# Mutating an antibody Fv against a bacterial ABM domain-containing protein

Target, a bacterial ABM domain-containing protein: MIIVTGHAIARPDTEAKVEHLAVEHVLRSRAEPGCVSHEVSRDVLQPLRFVFVERWGDMATLQAHFRLEASRKFAHAIAGLCDASPQMAIYQADAIHTGG

Starting Fv, numbered sequentially along each chain: VH: QVQLVQSGAEVKKPGASVKVSCKGSGYTFALYYIHWVRQAPGQRLEWIGEIDAWDRETKYNQKFKGRVTLTVDISASTAYMELSSLRSEDTAVYYCARIAWWLADVFDIWGQGTLVTVSS VL: DVVMTQSPLSLPVTPGEPASISCRSSQSLVDDDGATFLNWYLQKPGQSPQLLIYGLSQRHSGVPDRFSGSGSGTDFTLKISRVEAEDVGVYYCMQGYEEPYTFGQGTKVEIK

All structures and binding outcomes here are computer predictions, not measurements.

## CDR-H3 and the VL loops

Are VH W102F and VL D31Q together favourable or unfavourable for binding?

Result: Unfavourable, by prediction, so the starting design remains the current lead. There, VH W102 rests on target A75 and VL D31 grazes target K73. The candidate cannot be placed reliably, so contacts offer no explanation.

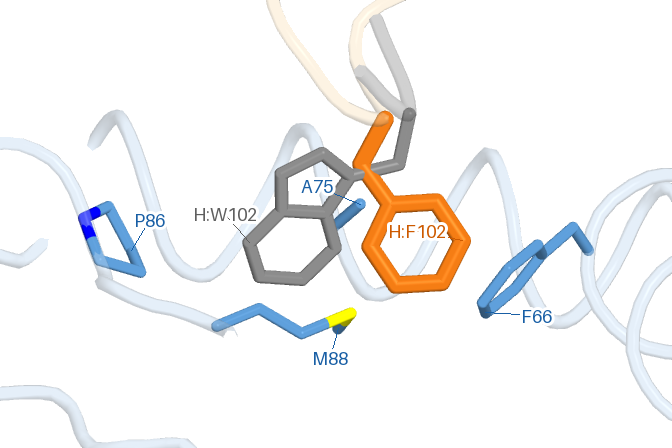
VH W102F, with the old side chain gray, the new one orange, and target F66, A75, P86 and M88 blue. Each close-up shows one of several predicted models, with close polar atoms joined by dashes; a bond that most other predictions lack is treated as absent in the text.

Does pairing VH L103Y with VL D33Y favour binding or disfavour it?

Result: It favours predicted binding, and both mutations carry forward. VH 103 loses steady contact, but VL 33, previously peripheral, now lies against target L21, K73, F74 and A77 and hydrogen-bonds to K17 and E24. VL D32 gains a salt bridge to target K73. The ring plausibly suits this largely nonpolar patch, though neither mutation is tested alone.

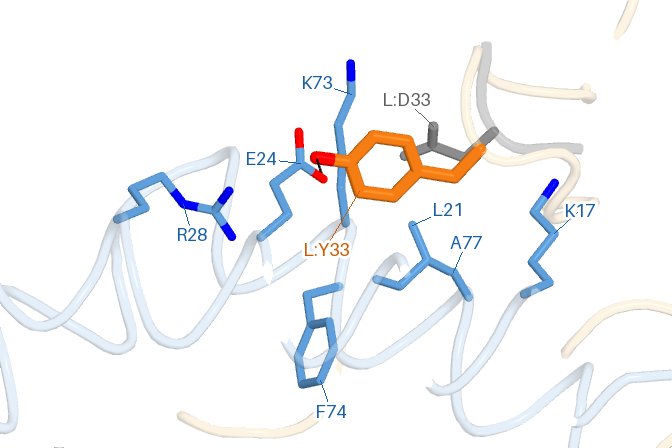
VL D33Y with target L21, E24, K73, F74 and A77.

Is VL Q58S enhancing, neutral or detrimental for affinity?

Result: Detrimental, as modelled. Serine hydrogen-bonds to the target A79 backbone but loses glutamine's packing there, and VL Y33 loses its bond to target E24. Serine may be too small to cover this spot.

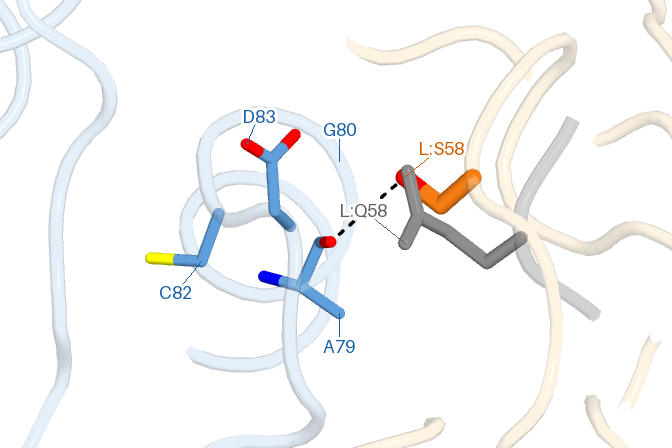
VL Q58S with target A79, G80, C82 and D83.

Would VL F37Y disrupt binding?

Result: No, it enhances predicted binding and joins the current lead. Either ring sits against target H76, which VH Y103 now also contacts. The hydroxyl may help arrange the neighbouring loops, although it makes no evident bond to the target.

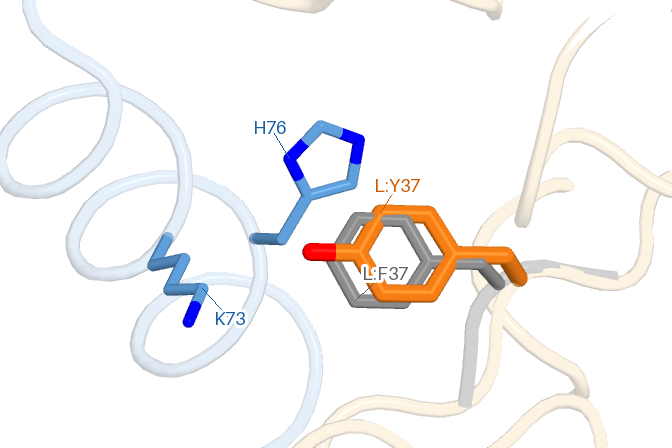
VL F37Y with target K73 and H76.

Are VH L31Q and VH W102Y favourable or unfavourable together?

Result: Unfavourable in the prediction. VH 31 keeps target M59 and adds Q63. VH 102 keeps target F66, trades M88 for A75 and hydrogen-bonds to H65. Added polarity may suit the methionines' surroundings poorly, but either mutation could be responsible.

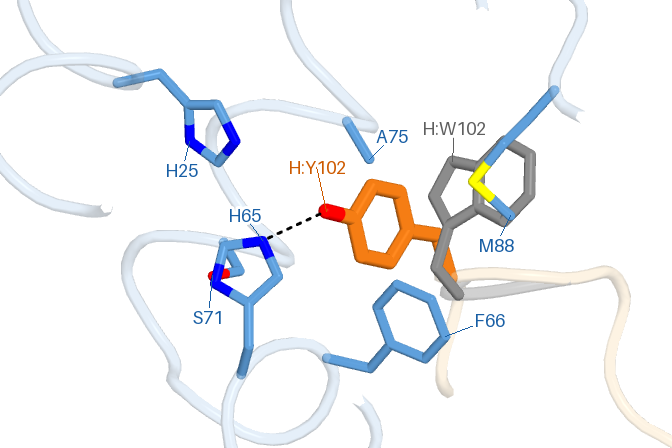
VH W102Y with target H65, F66, A75 and M88.

## CDR-L1, CDR-L2 and the target helices

Does VH Y103L with VL Y33D, G34D and Q58K favour binding or disfavour it?

Result: It disfavours modelled binding. VH L103 keeps tyrosine's contacts, but VL D33 loses target K73, F74 and A77 and approaches the negative E24. VL K58 loses packing against target A79 and G80. A new salt bridge from VL D34 to target K17 apparently cannot cover these losses.

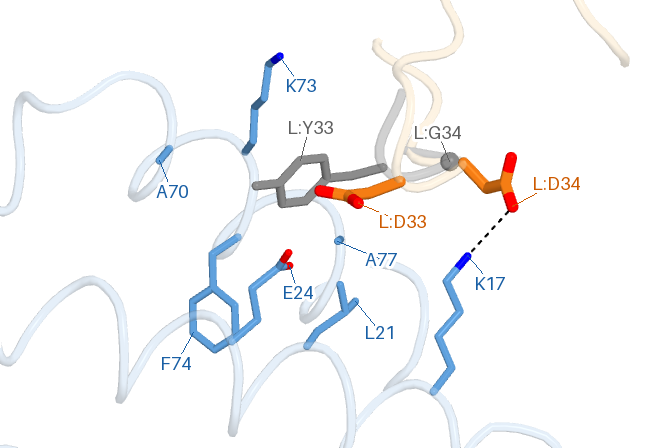
VL Y33D and G34D with target K17, L21 and E24.

How would you classify VL D31N plus Y33V: enhancing, neutral or detrimental?

Result: Strongly detrimental to predicted affinity. VL 31 only grazes target K73 either way. VL V33 keeps target K17 and L21 but loses K73, F74 and A77, suggesting that a small hydrophobic residue cannot span the patch.

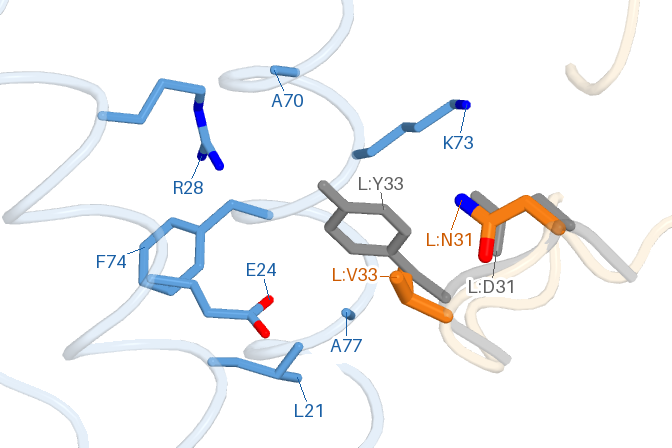
VL Y33V and D31N with target L21, K73, F74 and A77.

Would VH Y32H with VL Y33D, Y37F and Q58I disrupt binding?

Result: Yes, severely, in the prediction. The candidate reverses both acquired VL tyrosines and removes the amide that bonds to the target backbone at A79 and C82. VH Y32 has no stable contact to lose. No reliable complex emerges, so the new contacts are unknown.

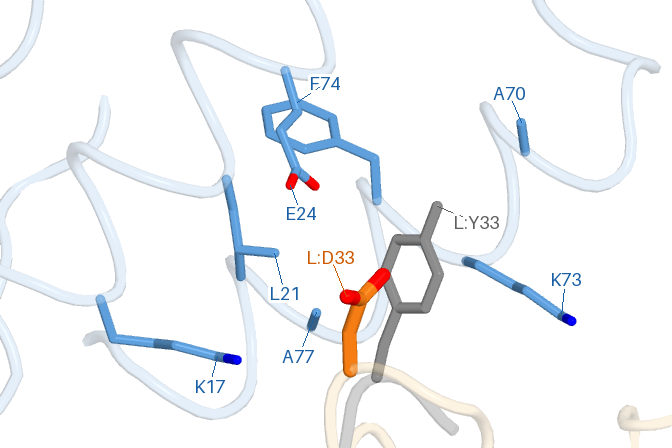
VL Y33D with target K17, L21, K73 and F74.

Is VL H60A favourable or unfavourable?

Result: Neither; predicted binding looks unchanged, and the current lead stays. Neither residue steadily touches the target, although VL Q58 loses its bond to target C82.

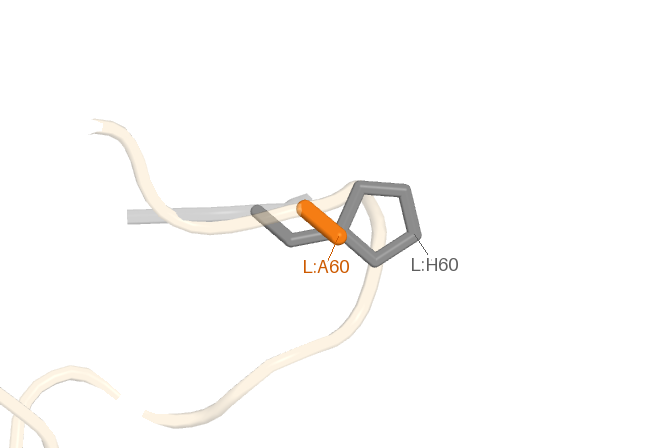
VL H60A, with no target residue near enough to draw.

Do VH W54F and Y103L with VL Q58V and H60A favour binding or disfavour it?

Result: Neither, the prediction suggests, and none is kept. VH F54 still covers target M59, A60 and Q63, and VH L103 still covers target A75 and H76, so smaller hydrophobic residues seem adequate. VL V58 loses glutamine's hydrogen bonds and most of its packing, while VL 60 remains uninvolved.

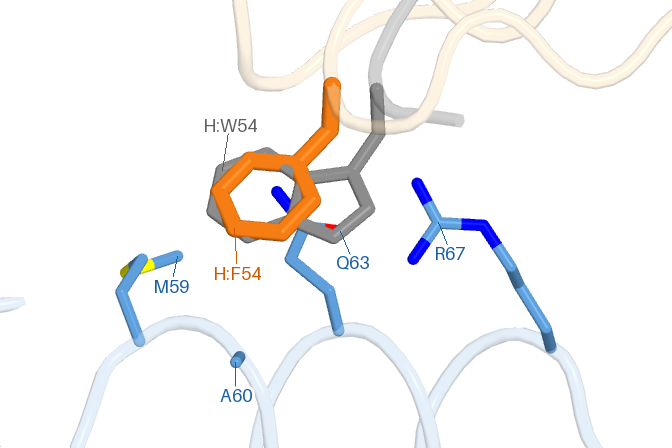
VH W54F with target M59, A60, Q63 and R67.

Is VL Y33F plus Q58V enhancing, neutral or detrimental?

Result: Neutral for computed affinity, so the current lead stands. VL F33 retains only target K73 and F74, and VL V58 rests on target A79 without hydrogen bonds. The ring at VL 33 seems to matter more than its hydroxyl.

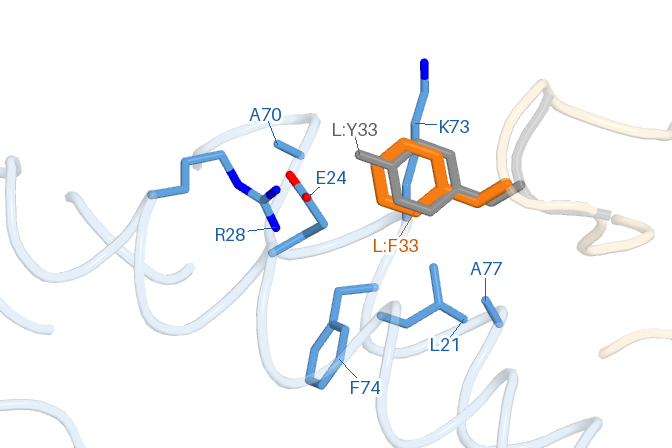
VL Y33F with target L21, K73, F74 and A77.

Would VL Y33D with Y37F disrupt binding?

Result: Yes, predicted binding falls sharply. VL F37 still meets target H76, but VL D33 gives up target K73, F74 and A77, and VL D32 loses its salt bridge. Both reversions probably contribute.

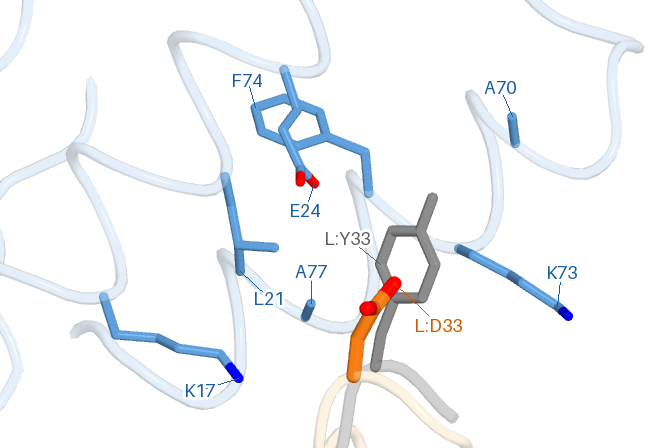
VL Y33D with target L21, E24, F74 and A77.

## The VH loops and CDR-L1

Are VH D52Q, W54Y and Y103F with VL Y33R favourable or unfavourable?

Result: Unfavourable, as computed. The new VH rings preserve their packing, but VH Q52 exchanges a salt bridge with target R67 for a hydrogen bond to Q63. VL R33 pairs with target E24, yet loses the ring's packing and approaches the positive R28, which may offset that gain.

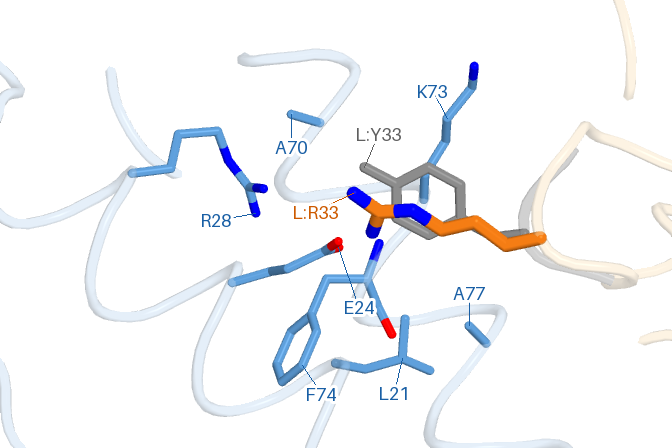
VL Y33R with target E24, R28, K73 and F74.

Does VH Y33E favour binding or disfavour it?

Result: Neither, it seems from the prediction, and it is not kept. A salt bridge to target R72 replaces a hydrogen bond to R72 and packing against R67, apparently an even trade.

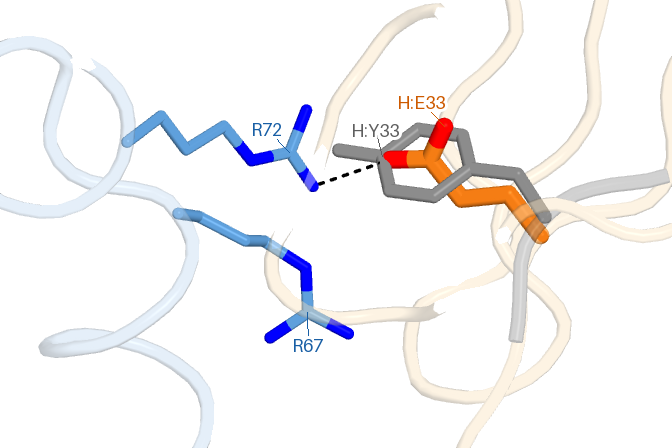
VH Y33E with target R67 and R72.

Are VH D52T and D105L with VL Y33E and A35V enhancing, neutral or detrimental?

Result: Strongly detrimental to modelled affinity. The VH mutations remove a salt bridge to target R67 and a hydrogen bond to H76. VL E33 pairs with target K17 but sits near the like-charged E24 and loses most of the ring's packing. VL 35 moves from target H76 to A77, and the whole Fv shifts, obscuring individual effects.

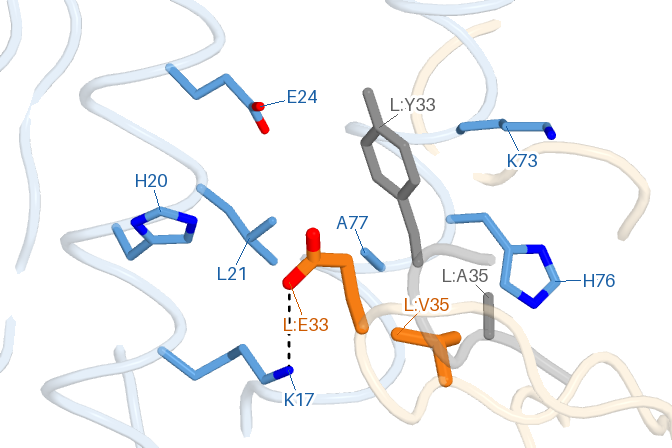
VL Y33E and A35V with target K17, E24, H76 and A77.

Would VL V30L with Y33D disrupt binding?

Result: Yes, a large loss is predicted. VL 30 has no lasting target contact in either form, while VL D33 merely brushes target K17, K73 and A77. Losing the ring's packing is the likelier cause.

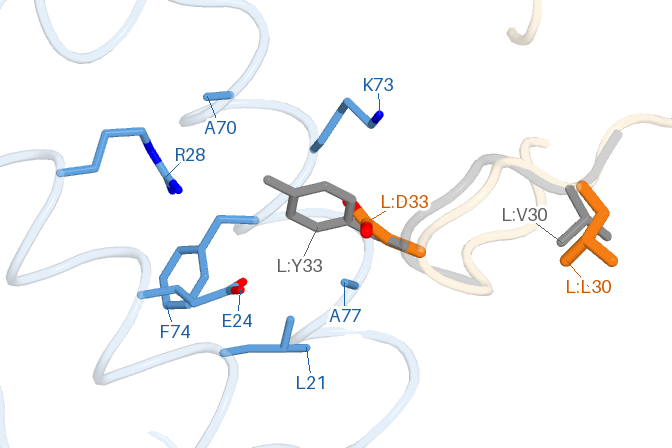
VL Y33D and V30L with target L21, K73, F74 and A77.

Are VH W54F and A104S with VL D32S and Y54F favourable or unfavourable?

Result: Favourable for predicted binding, and this candidate becomes the current lead. VH S104 hydrogen-bonds to target H76, which alanine only grazes, and VH F54 keeps tryptophan's contacts. VH D55 gains a bond to target Q63, and VH L31 and E57 settle against target I90 and R67, respectively. These gains may outweigh losing VL D32's salt bridge to target K73 and VL Y54's bond to target S85, but no single mutation can be credited.

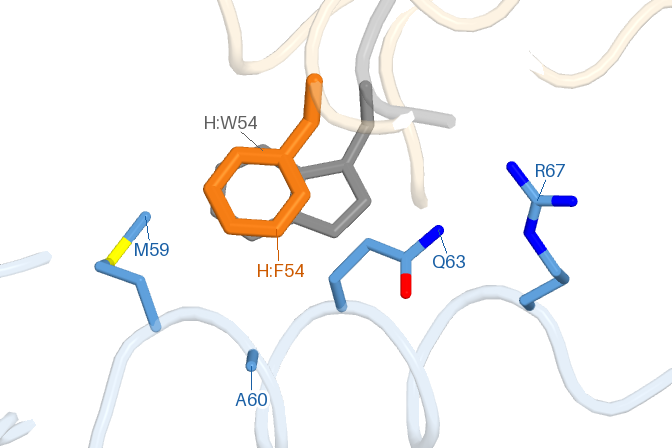
VH W54F with target M59, A60, Q63 and R67.

Do VH F54Q, Y103T and S104T with VL Y37V favour binding or disfavour it?

Result: They strongly disfavour predicted binding. VH Q54 bonds to target Q63 but leaves M59 and A60, and VH T103 loses target A75. VH T104 loses serine's bonds to target H76, which VL V37 hardly reaches. The Fv shifts, perhaps because several supports go at once.

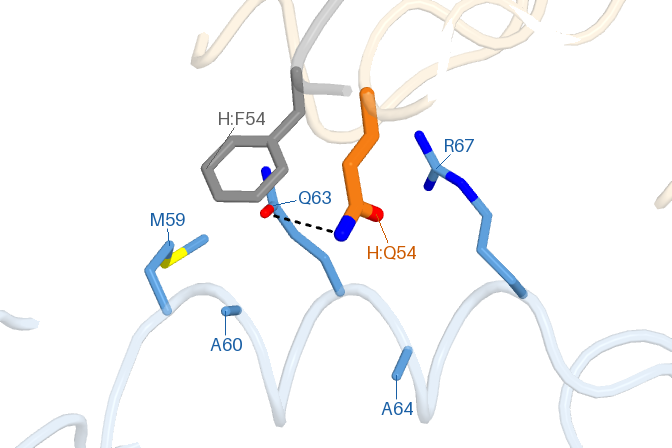
VH F54Q with target M59, A60, Q63 and R67.

## The whole interface

The best candidate carries VH W54F, L103Y and A104S with VL D32S, D33Y, F37Y and Y54F, and is predicted to bind far better than the start.

Its sequence: VH: QVQLVQSGAEVKKPGASVKVSCKGSGYTFALYYIHWVRQAPGQRLEWIGEIDAFDRETKYNQKFKGRVTLTVDISASTAYMELSSLRSEDTAVYYCARIAWWYSDVFDIWGQGTLVTVSS VL: DVVMTQSPLSLPVTPGEPASISCRSSQSLVDSYGATYLNWYLQKPGQSPQLLIFGLSQRHSGVPDRFSGSGSGTDFTLKISRVEAEDVGVYYCMQGYEEPYTFGQGTKVEIK

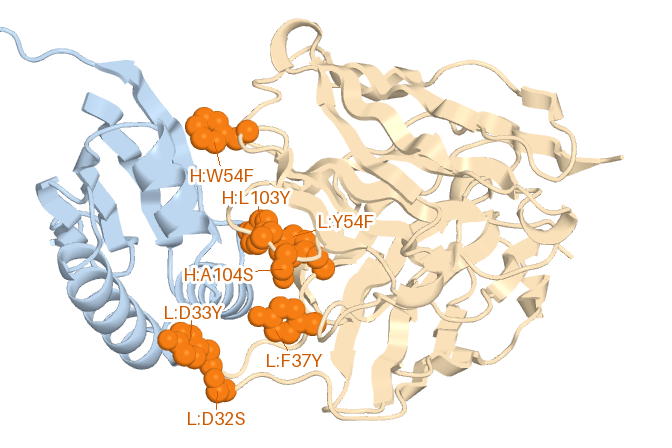
The final complex, with the target pale blue, the binder pale orange and side chains that differ from the start as orange spheres.

What does this target want from a binder?

The predictions most consistently favour an aromatic ring at VL 33, against target K73 and F74. Around target H76, they favour tyrosine over phenylalanine at VL 37 and, less certainly, serine at VH 104 beside a sizeable hydrophobic or aromatic residue at VH 103.

The best model also keeps a ring at VH 54 over target M59 and A60, tryptophans at VH 101 and 102 against target F66, and VH D52 paired with target R67. Glutamine at VL 58 reaches the target backbone, although valine seems tolerated in combination.

The predictions argue against serine at VL 58 and small or charged residues at VL 33. Both candidates that replace VH W102 also fare worse, though each carries another mutation. Avoid trading aromatic packing for a salt bridge: here that exchange at best breaks even.